# Designing an antibody Fv against ribosomal protein bL9

The target is bacterial large ribosomal subunit protein bL9, possibly a single domain of it: MKVILLKDVKGLGKKDDVVNASDGYARNYLIPRGLGVEATESSIRQLKEKKRMEEEKKAREKKEAQDLAQRLNSTGVVIKVKAGNDKIFGSVTSKEIAEKLKEQHGIDVDKRKIMLEEPIKYLGTFYVDVWLYPEVTAKLKVVIEGE

The starting Fv, numbered sequentially along its heavy (H:) and light (L:) chains, is: VH: QVQLQQSDAELVKPGASVKISCKASGYIFINRAMHWVKQKPEQGLEWIGYINTYRGSTKYNEKFKGKATLTADKSSSTAYMQLNSLTSEDSAVYFCKMGQILYWGQGTTLTVSS VL: DIVMTQSQKFMSTSLGNRVSVTCKASQNVDYELAWFQQKPGQSPKTLIYSAELRASGVPDRFTGSGSGTDFTLTINNVQSEDLAEYFCQQSKSGTRTFGGGTKLEIK

In silico complex, binder last:
Amino acid sequence: MKVILLKDVKGLGKKDDVVNASDGYARNYLIPRGLGVEATESSIRQLKEKKRMEEEKKAREKKEAQDLAQRLNSTGVVIKVKAGNDKIFGSVTSKEIAEKLKEQHGIDVDKRKIMLEEPIKYLGTFYVDVWLYPEVTAKLKVVIEGE
Amino acid sequence: QVQLQQSDAELVKPGASVKISCKASGYIFINRAMHWVKQKPEQGLEWIGYINTYRGSTKYNEKFKGKATLTADKSSSTAYMQLNSLTSEDSAVYFCKMGQILYWGQGTTLTVSS
Amino acid sequence: DIVMTQSQKFMSTSLGNRVSVTCKASQNVDYELAWFQQKPGQSPKTLIYSAELRASGVPDRFTGSGSGTDFTLTINNVQSEDLAEYFCQQSKSGTRTFGGGTKLEIK
Repeated sequence: MKVILLKDVKGLGKKDDVVNASDGYARNYLIPRGLGVEATESSIRQLKEKKRMEEEKKAREKKEAQDLAQRLNSTGVVIKVKAGNDKIFGSVTSKEIAEKLKEQHGIDVDKRKIMLEEPIKYLGTFYVDVWLYPEVTAKLKVVIEGE
Repeated sequence: QVQLQQSDAELVKPGASVKISCKASGYIFINRAMHWVKQKPEQGLEWIGYINTYRGSTKYNEKFKGKATLTADKSSSTAYMQLNSLTSEDSAVYFCKMGQILYWGQGTTLTVSS
Repeated sequence: DIVMTQSQKFMSTSLGNRVSVTCKASQNVDYELAWFQQKPGQSPKTLIYSAELRASGVPDRFTGSGSGTDFTLTINNVQSEDLAEYFCQQSKSGTRTFGGGTKLEIK
């Protein structure tokens, strides 16, 4: 009997694999425990549709990330801080940049995806890479101004 | 495309100095620090330090203070590392690296031979 | 300095297998950990940054995990082109330090 696995099964296969199992093993162990379903024309078609929907979801997510990257590439954040000459008191980290993106543009970005080599310690204009999705990176303009 | 083009391999005598260059293109040079890394066969990778290409300030691994001097030329988008008082222990491949995680140069092999 | 330890200097595996390369920091580095791949005669290439984020162009069979002091690079479905040396690097402290490297061989 062919079985579509619903979960990883040690020694047999991984989730979504179509495997051969004895009728007894399938009917008395795999299926009753929710580890698999009989691989029928209908269940194979459902598996293919699930995978197609997953690929469509990934494509949609990538497109949304690309649109966000384009938006980020054409915008920026302004961070006002106390400074002496061109050196600021303290520093600006990825946390502050993420907060200003949310505050100024309503954009939620995980601070871990905002790539700084070190905290920013000077007034001026900086360009910071923002990872949005595999192979999708934005270049965010960060303007550090005196108060 | 980002590219870091390093100067050619060097063969030098002990006691000499050498200056390795790293020319950057495909990004705004002053927006990223330039890091330098030493690789010896069987001894792995050692971080030498970085230069802030905008301010000219540097940070060195303590092991390389006095050995390495990092400089940058904004007008040519080129970073430099000078190595002084060369010994056979300085024979290695040296890489420049844009930022802590981004791009590596092709490497410059330094051979110090008596 | 933060010492980065890769306890396995050599690892051997077969095509299609799953392999895990470990890296341990002597101090907490939070998520500030990168993984590099170096093929013979080439410059290192970034695979993973911030402990778990894949760099551009890196296949999804490479995954990073961990935080703090214990980190793992997992290579699923090992391919012949994965024959390389793998290094971790921390960037939490001012002095960046690398692990000693792990050479992956295919039987």

All structures and changes in binding described here come from prediction, not measurement.

## Around CDR-L2, CDR-H1 and CDR-H2

What does L:p.Tyr49Asp + L:p.Arg54Tyr, in the framework and CDR-L2, do to the starting design? Predicted binding is weaker. The pair makes the region more negative, but neither design settles into a reliable position on the target, so contacts cannot explain the result. The start remains the best design so far, the base and benchmark for each round until it is displaced.

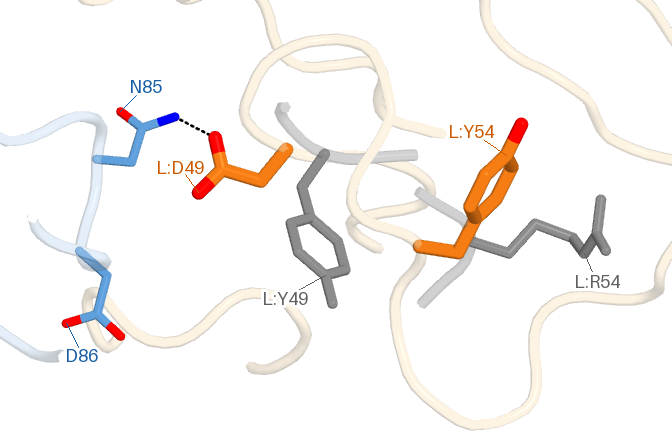
L:p.Tyr49Asp + L:p.Arg54Tyr with target Asn85 and Asp86, the old binder overlaid on the new pose; old side chains are gray, new ones orange and target residues blue. Dashes in these pictures mark polar contacts in a single prediction; some don't hold up in repeat predictions, and the text doesn't count them.

How does H:p.Arg55Lys + L:p.Leu53Met, in CDR-H2 and CDR-L2, fare? It comes out behind in the prediction and is dropped. Both substitutions are conservative, one keeping a positive charge and the other a hydrophobic side chain. The binder's placement stays too uncertain to interpret.

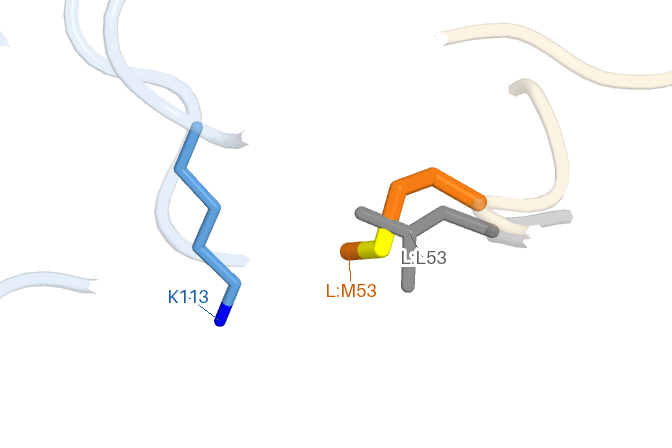
L:p.Leu53Met with target Lys113, the old binder superposed on the new pose.

What follows from H:p.Arg32Leu in CDR-H1? The variant is less likely to bind, by the model, and is set aside. As a lone substitution, it suggests that arginine's charge or reach is useful here, though there is still no dependable pose to show how.

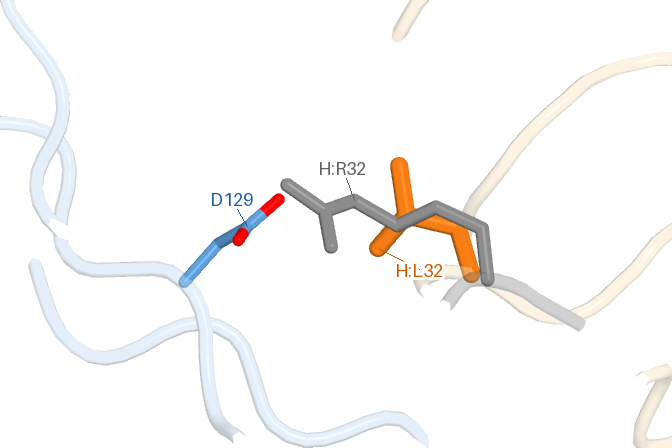
H:p.Arg32Leu with target Asp129, the old binder overlaid on the new pose.

What does H:p.Tyr54Gln in CDR-H2 do? It is predicted to boost binding, and the variant becomes the best design so far. The complex now takes a definite arrangement, with H:Gln54 grazing target Thr125. A slimmer, flexible side chain may be easier to accommodate in this design, but so faint a contact does not explain the gain.

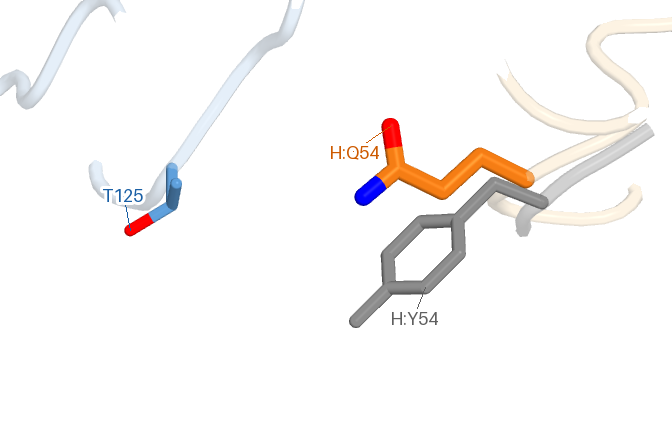
H:p.Tyr54Gln with target Thr125, the old binder superposed on the new pose.

How does H:p.Asn31Tyr + H:p.Arg55Lys + L:p.Tyr31Trp, in CDR-H1, CDR-H2 and CDR-L1, compare? Predicted binding is about the same, and the set is not kept. H:Tyr31 rests against target Lys139, which the asparagine only brushed. H:Lys55 keeps a faint contact with target Phe126 but loses one with Tyr122, while L:Trp31 covers target Lys111 as well as Arg112. Aromatic rings can lie along lysine and arginine side chains, yet the extra contact brings no net benefit.

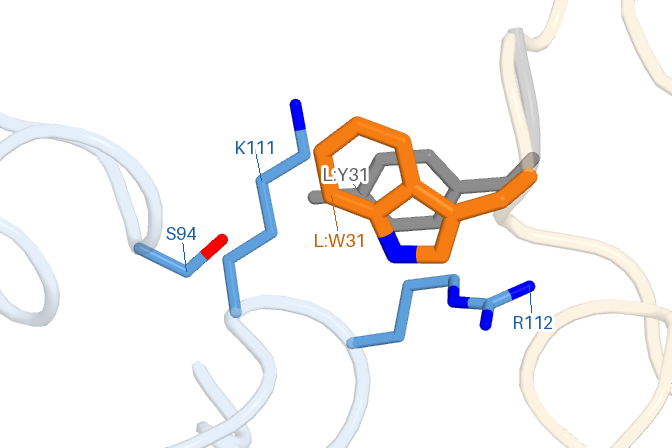
L:p.Tyr31Trp with target Ser94, Lys111 and Arg112.

## Around CDR-H1, CDR-H3 and CDR-L2

What happens with H:p.Asn31Asp + H:p.Ala33Tyr + H:p.Ile101Leu, in CDR-H1 and CDR-H3? The variant is predicted to bind far more tightly and becomes the best design so far. Where asparagine only skimmed the surface, H:Asp31 forms a salt bridge with target Lys139 and leans on Tyr127. H:Tyr33 keeps alanine's contact with target Glu117 and reaches on to hydrogen-bond with Glu118.

H:Leu101 stays against target Met115 but trades Trp131 for Asp129, while L:Leu53 and the backbone of L:Arg54 take up Trp131. H:Gln100 gains a hydrogen bond to the target's Asp129 backbone. Better matching of charge and shape is a plausible cause, but no single substitution can take the credit.

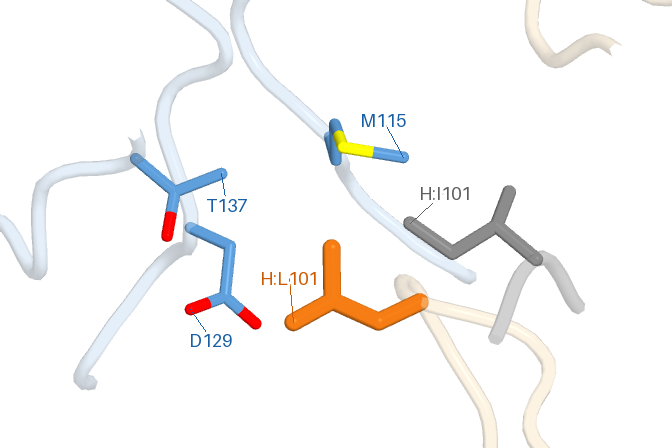
H:p.Ile101Leu with target Met115, Asp129 and Thr137, the old binder overlaid on the new pose.

What is the effect of H:p.Ile28Leu + H:p.Gly99Arg in the same two loops? The pair is predicted to diminish binding and is dropped. H:Leu28 loses isoleucine's faint contact with target Lys139. H:Arg99 lies against target Glu117, which glycine scarcely reached, and hydrogen-bonds to the Leu116 backbone. Although H:Lys59 gains a salt bridge to target Glu118, H:Asp31 loses its own to Lys139. Fitting a long arginine into glycine's place may shift the binder at the expense of existing contacts.

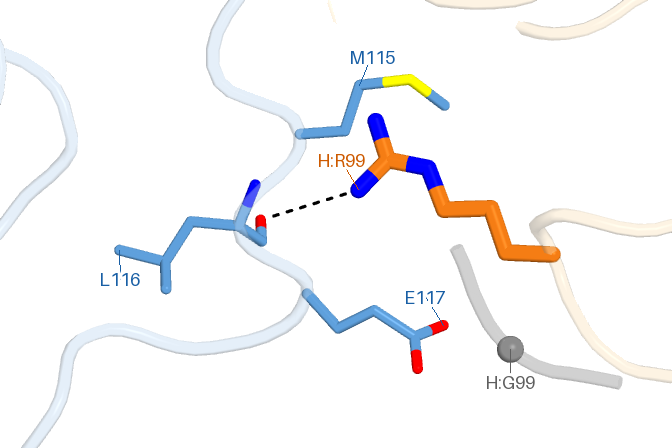
H:p.Gly99Arg with target Met115, Leu116 and Glu117, the old binder superposed on the new pose.

How does the interface respond to L:p.Ser56Pro in CDR-L2? Predicted binding is much weaker, so serine stays. L:Ser56 hydrogen-bonds to target Glu135, whereas proline has no donor and sits against Trp131 instead. The neighboring L:Gly57 also loses its backbone bond to Glu135, and H:Leu101 leaves target Met115. Proline probably costs both a polar contact and the loop shape that supports others.

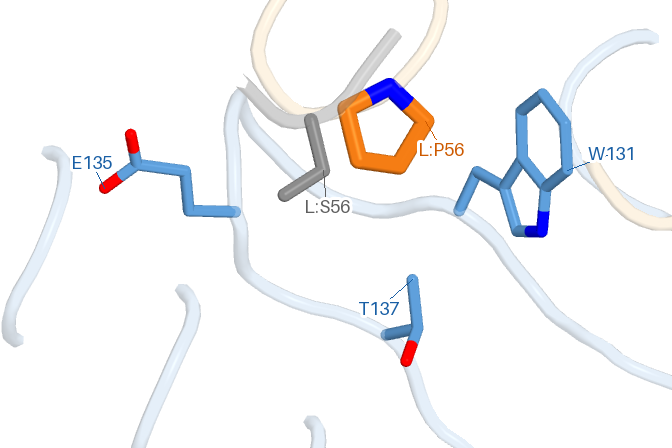
L:p.Ser56Pro with target Trp131, Glu135 and Thr137.

Where does H:p.Ile28Thr + L:p.Tyr49Lys + L:p.Glu52Leu, in CDR-H1, the light framework and CDR-L2, land? It comes out behind in the prediction and is not kept. H:Thr28 grazes target Lys139 just as isoleucine did. L:Lys49 retains target Met115 but loses the tyrosine's contact with Trp131. L:Leu52 makes fuller contact with target Arg112 than glutamate did, without the complementary charge. Losing either the ring or the acid could account for the decline.

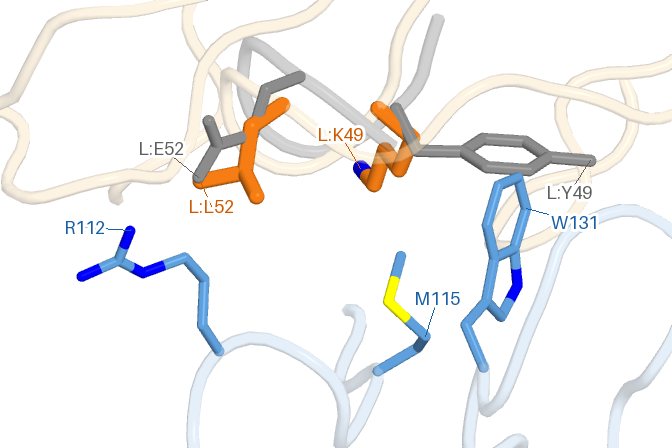
L:p.Tyr49Lys + L:p.Glu52Leu with target Arg112, Met115 and Trp131.

## Around CDR-H2 and the other loops

What comes of H:p.Asn52Trp + H:p.Gln100Pro, in CDR-H2 and CDR-H3? The variant is more likely to bind, by the model, and becomes the best design so far. H:Asn52 had no lasting partner, but tryptophan reaches target Tyr122 and Phe126, and H:Gln54 also settles against Phe126. H:Pro100 gives up glutamine's hydrogen bond to the target's Asp129 backbone and nestles against Met115. H:Tyr33 loses its hydrogen bond to target Glu118. The added nonpolar contact seems to outweigh these polar losses, though the two substitutions' shares are unknown.

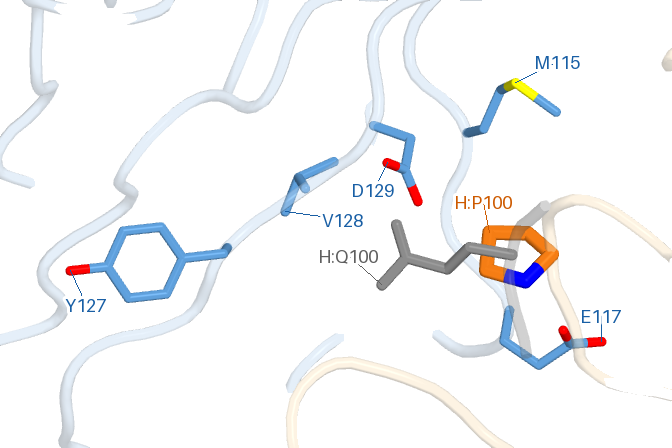
H:p.Gln100Pro with target Met115, Glu117, Tyr127, Val128 and Asp129.

What does H:p.Asp31Asn + L:p.Tyr31Lys, in CDR-H1 and CDR-L1, bring? The variant is predicted to bind far more weakly and is discarded. Neutral H:Asn31 loses the salt bridge to target Lys139 and the contact with Tyr127, meeting Phe126 instead. L:Lys31 puts a positive charge near target Arg112, where a ring had rested. L:Ser56 also loses its bond to target Glu135. Lost attraction and new repulsion may both contribute.

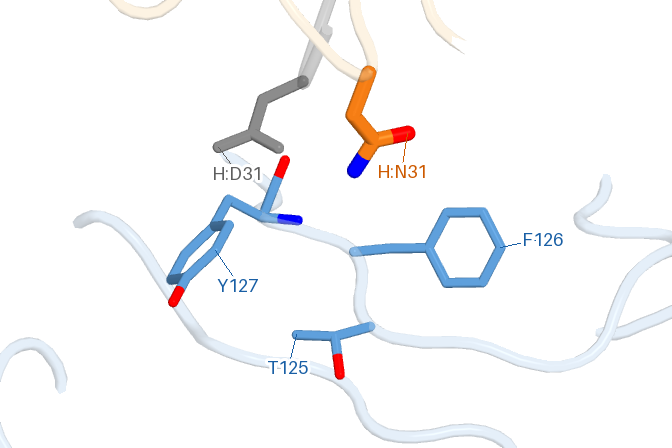
H:p.Asp31Asn with target Thr125, Phe126 and Tyr127, the old binder overlaid on the new pose.

How does H:p.Arg55Leu in CDR-H2 turn out? It comes out about level in the prediction, and arginine is retained. Leucine keeps the contact with target Tyr122 but cannot form arginine's salt bridge with Asp86. That bridge therefore appears to add little, perhaps because exposed charges are nearly as well satisfied by water.

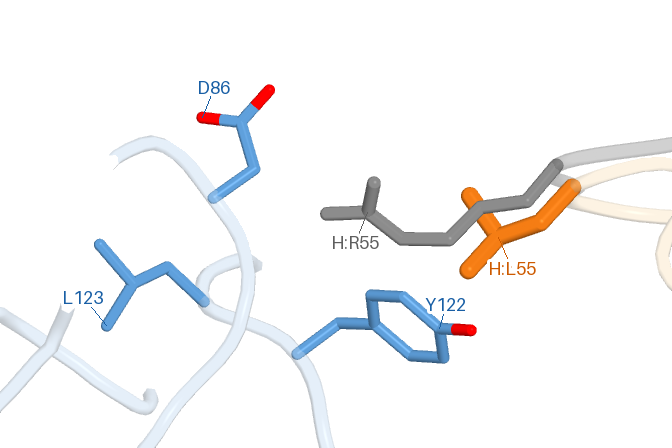
H:p.Arg55Leu with target Asp86, Tyr122 and Leu123.

What is the result of H:p.Arg32Phe + L:p.Tyr31Ser + L:p.Arg96Ser, in CDR-H1, CDR-L1 and CDR-L3? The variant is far less likely to bind, by the model, and is dropped. It no longer has a well-defined position on the target. Beforehand, H:Arg32 formed a salt bridge with target Asp129, L:Tyr31 lay against Arg112, and L:Arg96 paired with Glu117 and Glu118. Removing positive charge opposite these acids is a likely cause, although the lost ring may matter too.

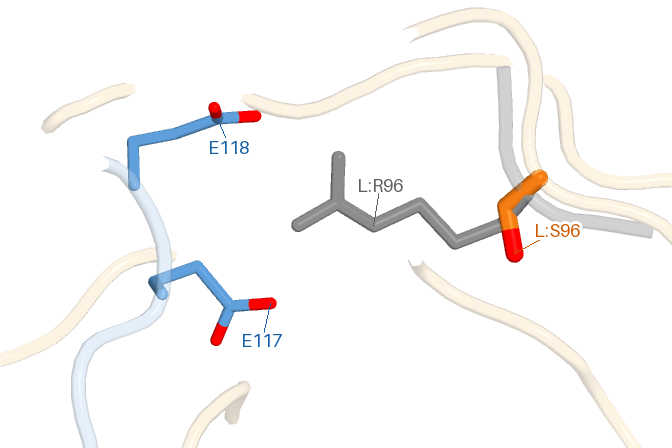
L:p.Arg96Ser with target Glu117 and Glu118, the variant superposed on the earlier design's pose.

What about H:p.Asp31Glu in CDR-H1? Predicted binding is essentially unchanged, and aspartate stays. Glutamate reproduces both the salt bridge with target Lys139 and the contact with Tyr127. The site seems to accept either length of acid, plausibly because lysine is flexible enough to meet both.

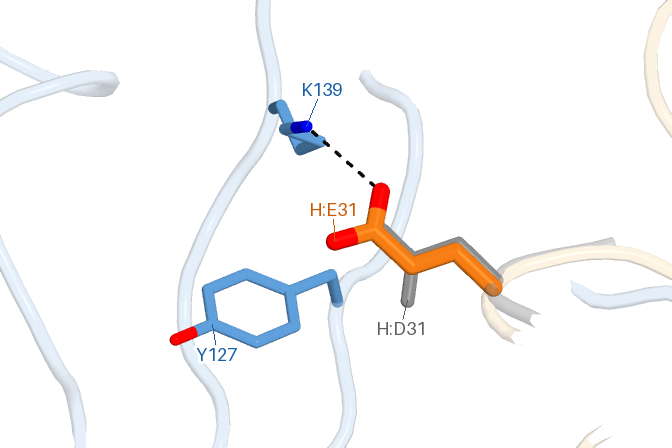
H:p.Asp31Glu with target Tyr127 and Lys139.

How does H:p.His35Arg + H:p.Arg55Trp + L:p.Tyr31Asp, in CDR-H1, CDR-H2 and CDR-L1, perform? It comes out far behind in the prediction and is not kept. The variant cannot be placed reliably. H:His35 had hydrogen-bonded to target Glu117, H:Arg55 had met Asp86 and Tyr122, and L:Tyr31 had covered Arg112. The new charges look complementary, but arginine may be too long for histidine's place, tryptophan may crowd its site, or the missing ring may be costly. These possibilities cannot be separated.

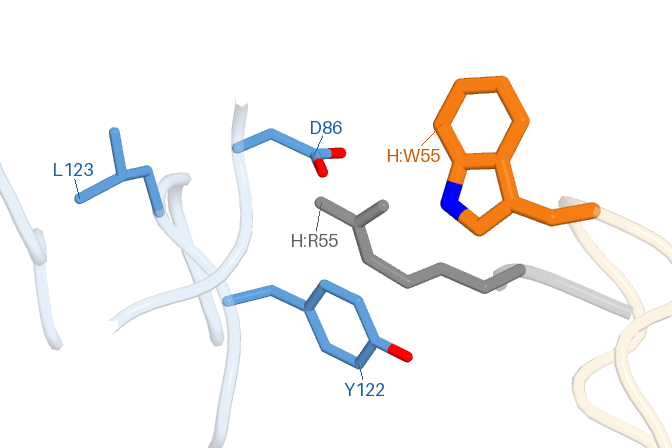
H:p.Arg55Trp with target Asp86, Tyr122 and Leu123, the variant overlaid on the earlier design's pose.

What does H:p.Tyr33Arg + H:p.Gln54Tyr, in CDR-H1 and CDR-H2, change? The variant is about as likely to bind, by the model, and is not adopted. H:Arg33 lies against target Glu117 and Glu118 as tyrosine did, without forming a salt bridge, and L:Arg96 loses its bridge to Glu117. H:Tyr54 meets target Phe126 just as glutamine did. Glutamine's earlier advantage may thus depend on the surrounding design.

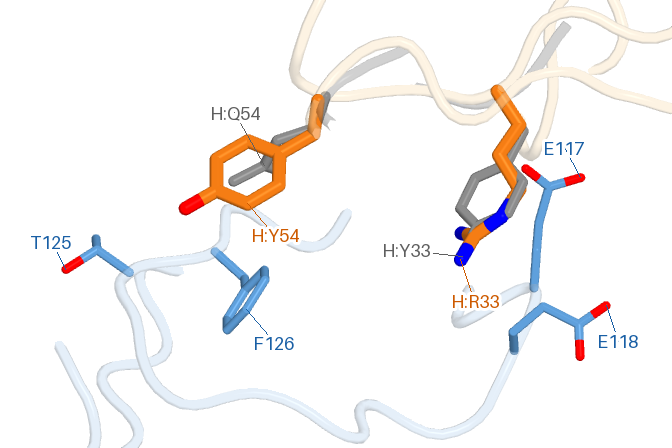
H:p.Tyr33Arg + H:p.Gln54Tyr with target Glu117, Glu118, Thr125 and Phe126.

How does H:p.Gln54Tyr + L:p.Ser56His + L:p.Arg96Lys, in CDR-H2, CDR-L2 and CDR-L3, compare? Predicted binding holds roughly steady, and the set is not carried forward. H:Tyr54 again rests on target Phe126. L:His56 preserves serine's hydrogen bond to target Glu135, which proline could not. L:Lys96 keeps the salt bridge to target Glu118 but loses arginine's bonds to Glu117. Retaining a donor and a positive charge may be enough at these light-chain sites.

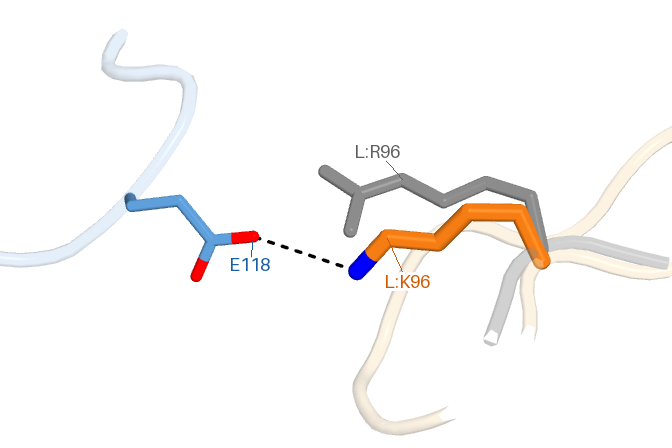
L:p.Arg96Lys with target Glu118, the old binder superposed on the new pose.

## The whole interface

The best design overall carries H:p.Asn31Asp + H:p.Ala33Tyr + H:p.Asn52Trp + H:p.Tyr54Gln + H:p.Gln100Pro + H:p.Ile101Leu. Its predicted binding is far stronger than the start's, and its modelled interface is well defined.

Its sequence is: VH: QVQLQQSDAELVKPGASVKISCKASGYIFIDRYMHWVKQKPEQGLEWIGYIWTQRGSTKYNEKFKGKATLTADKSSSTAYMQLNSLTSEDSAVYFCKMGPLLYWGQGTTLTVSS VL: DIVMTQSQKFMSTSLGNRVSVTCKASQNVDYELAWFQQKPGQSPKTLIYSAELRASGVPDRFTGSGSGTDFTLTINNVQSEDLAEYFCQQSKSGTRTFGGGTKLEIK

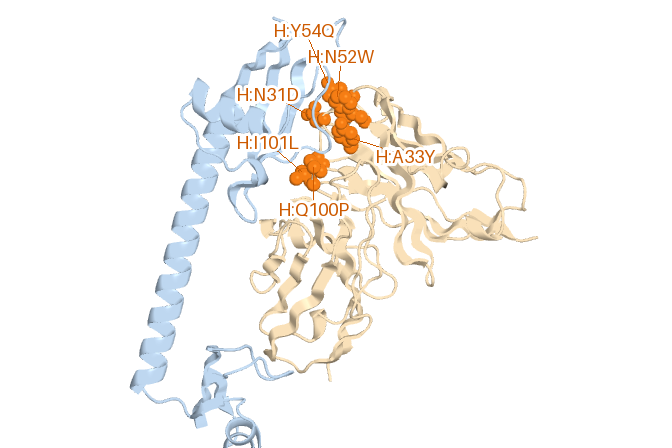
The whole final complex, with the target in pale blue, the binder in pale orange and side chains that differ from the start as orange spheres.

## What bL9 wants from a binder

The predictions favor matched charges: an acid at H:31 for target Lys139, H:Arg32 for Asp129, and arginine or lysine at L:96 for the Glu117 and Glu118 patch, which H:His35, H:Tyr33 and H:Tyr50 also contact. At L:56 they favor a hydrogen-bond donor for target Glu135.

They also favor nonpolar cover: H:Trp52 against target Tyr122 and Phe126, H:Pro100 and H:Leu101 against Met115, L:Tyr49 and L:Leu53 against Trp131, and an aromatic ring at L:31 beside Arg112. Positions H:54 and H:55 look more tolerant in the final interface.

The clearest substitutions to avoid are proline at L:56 and leucine at H:32, each predicted to weaken binding on its own. Arginine at H:35 or H:99, lysine at L:49 and nonaromatic residues at L:31 also look unfavorable, but like many of these preferences, that rests on substitutions made in combination.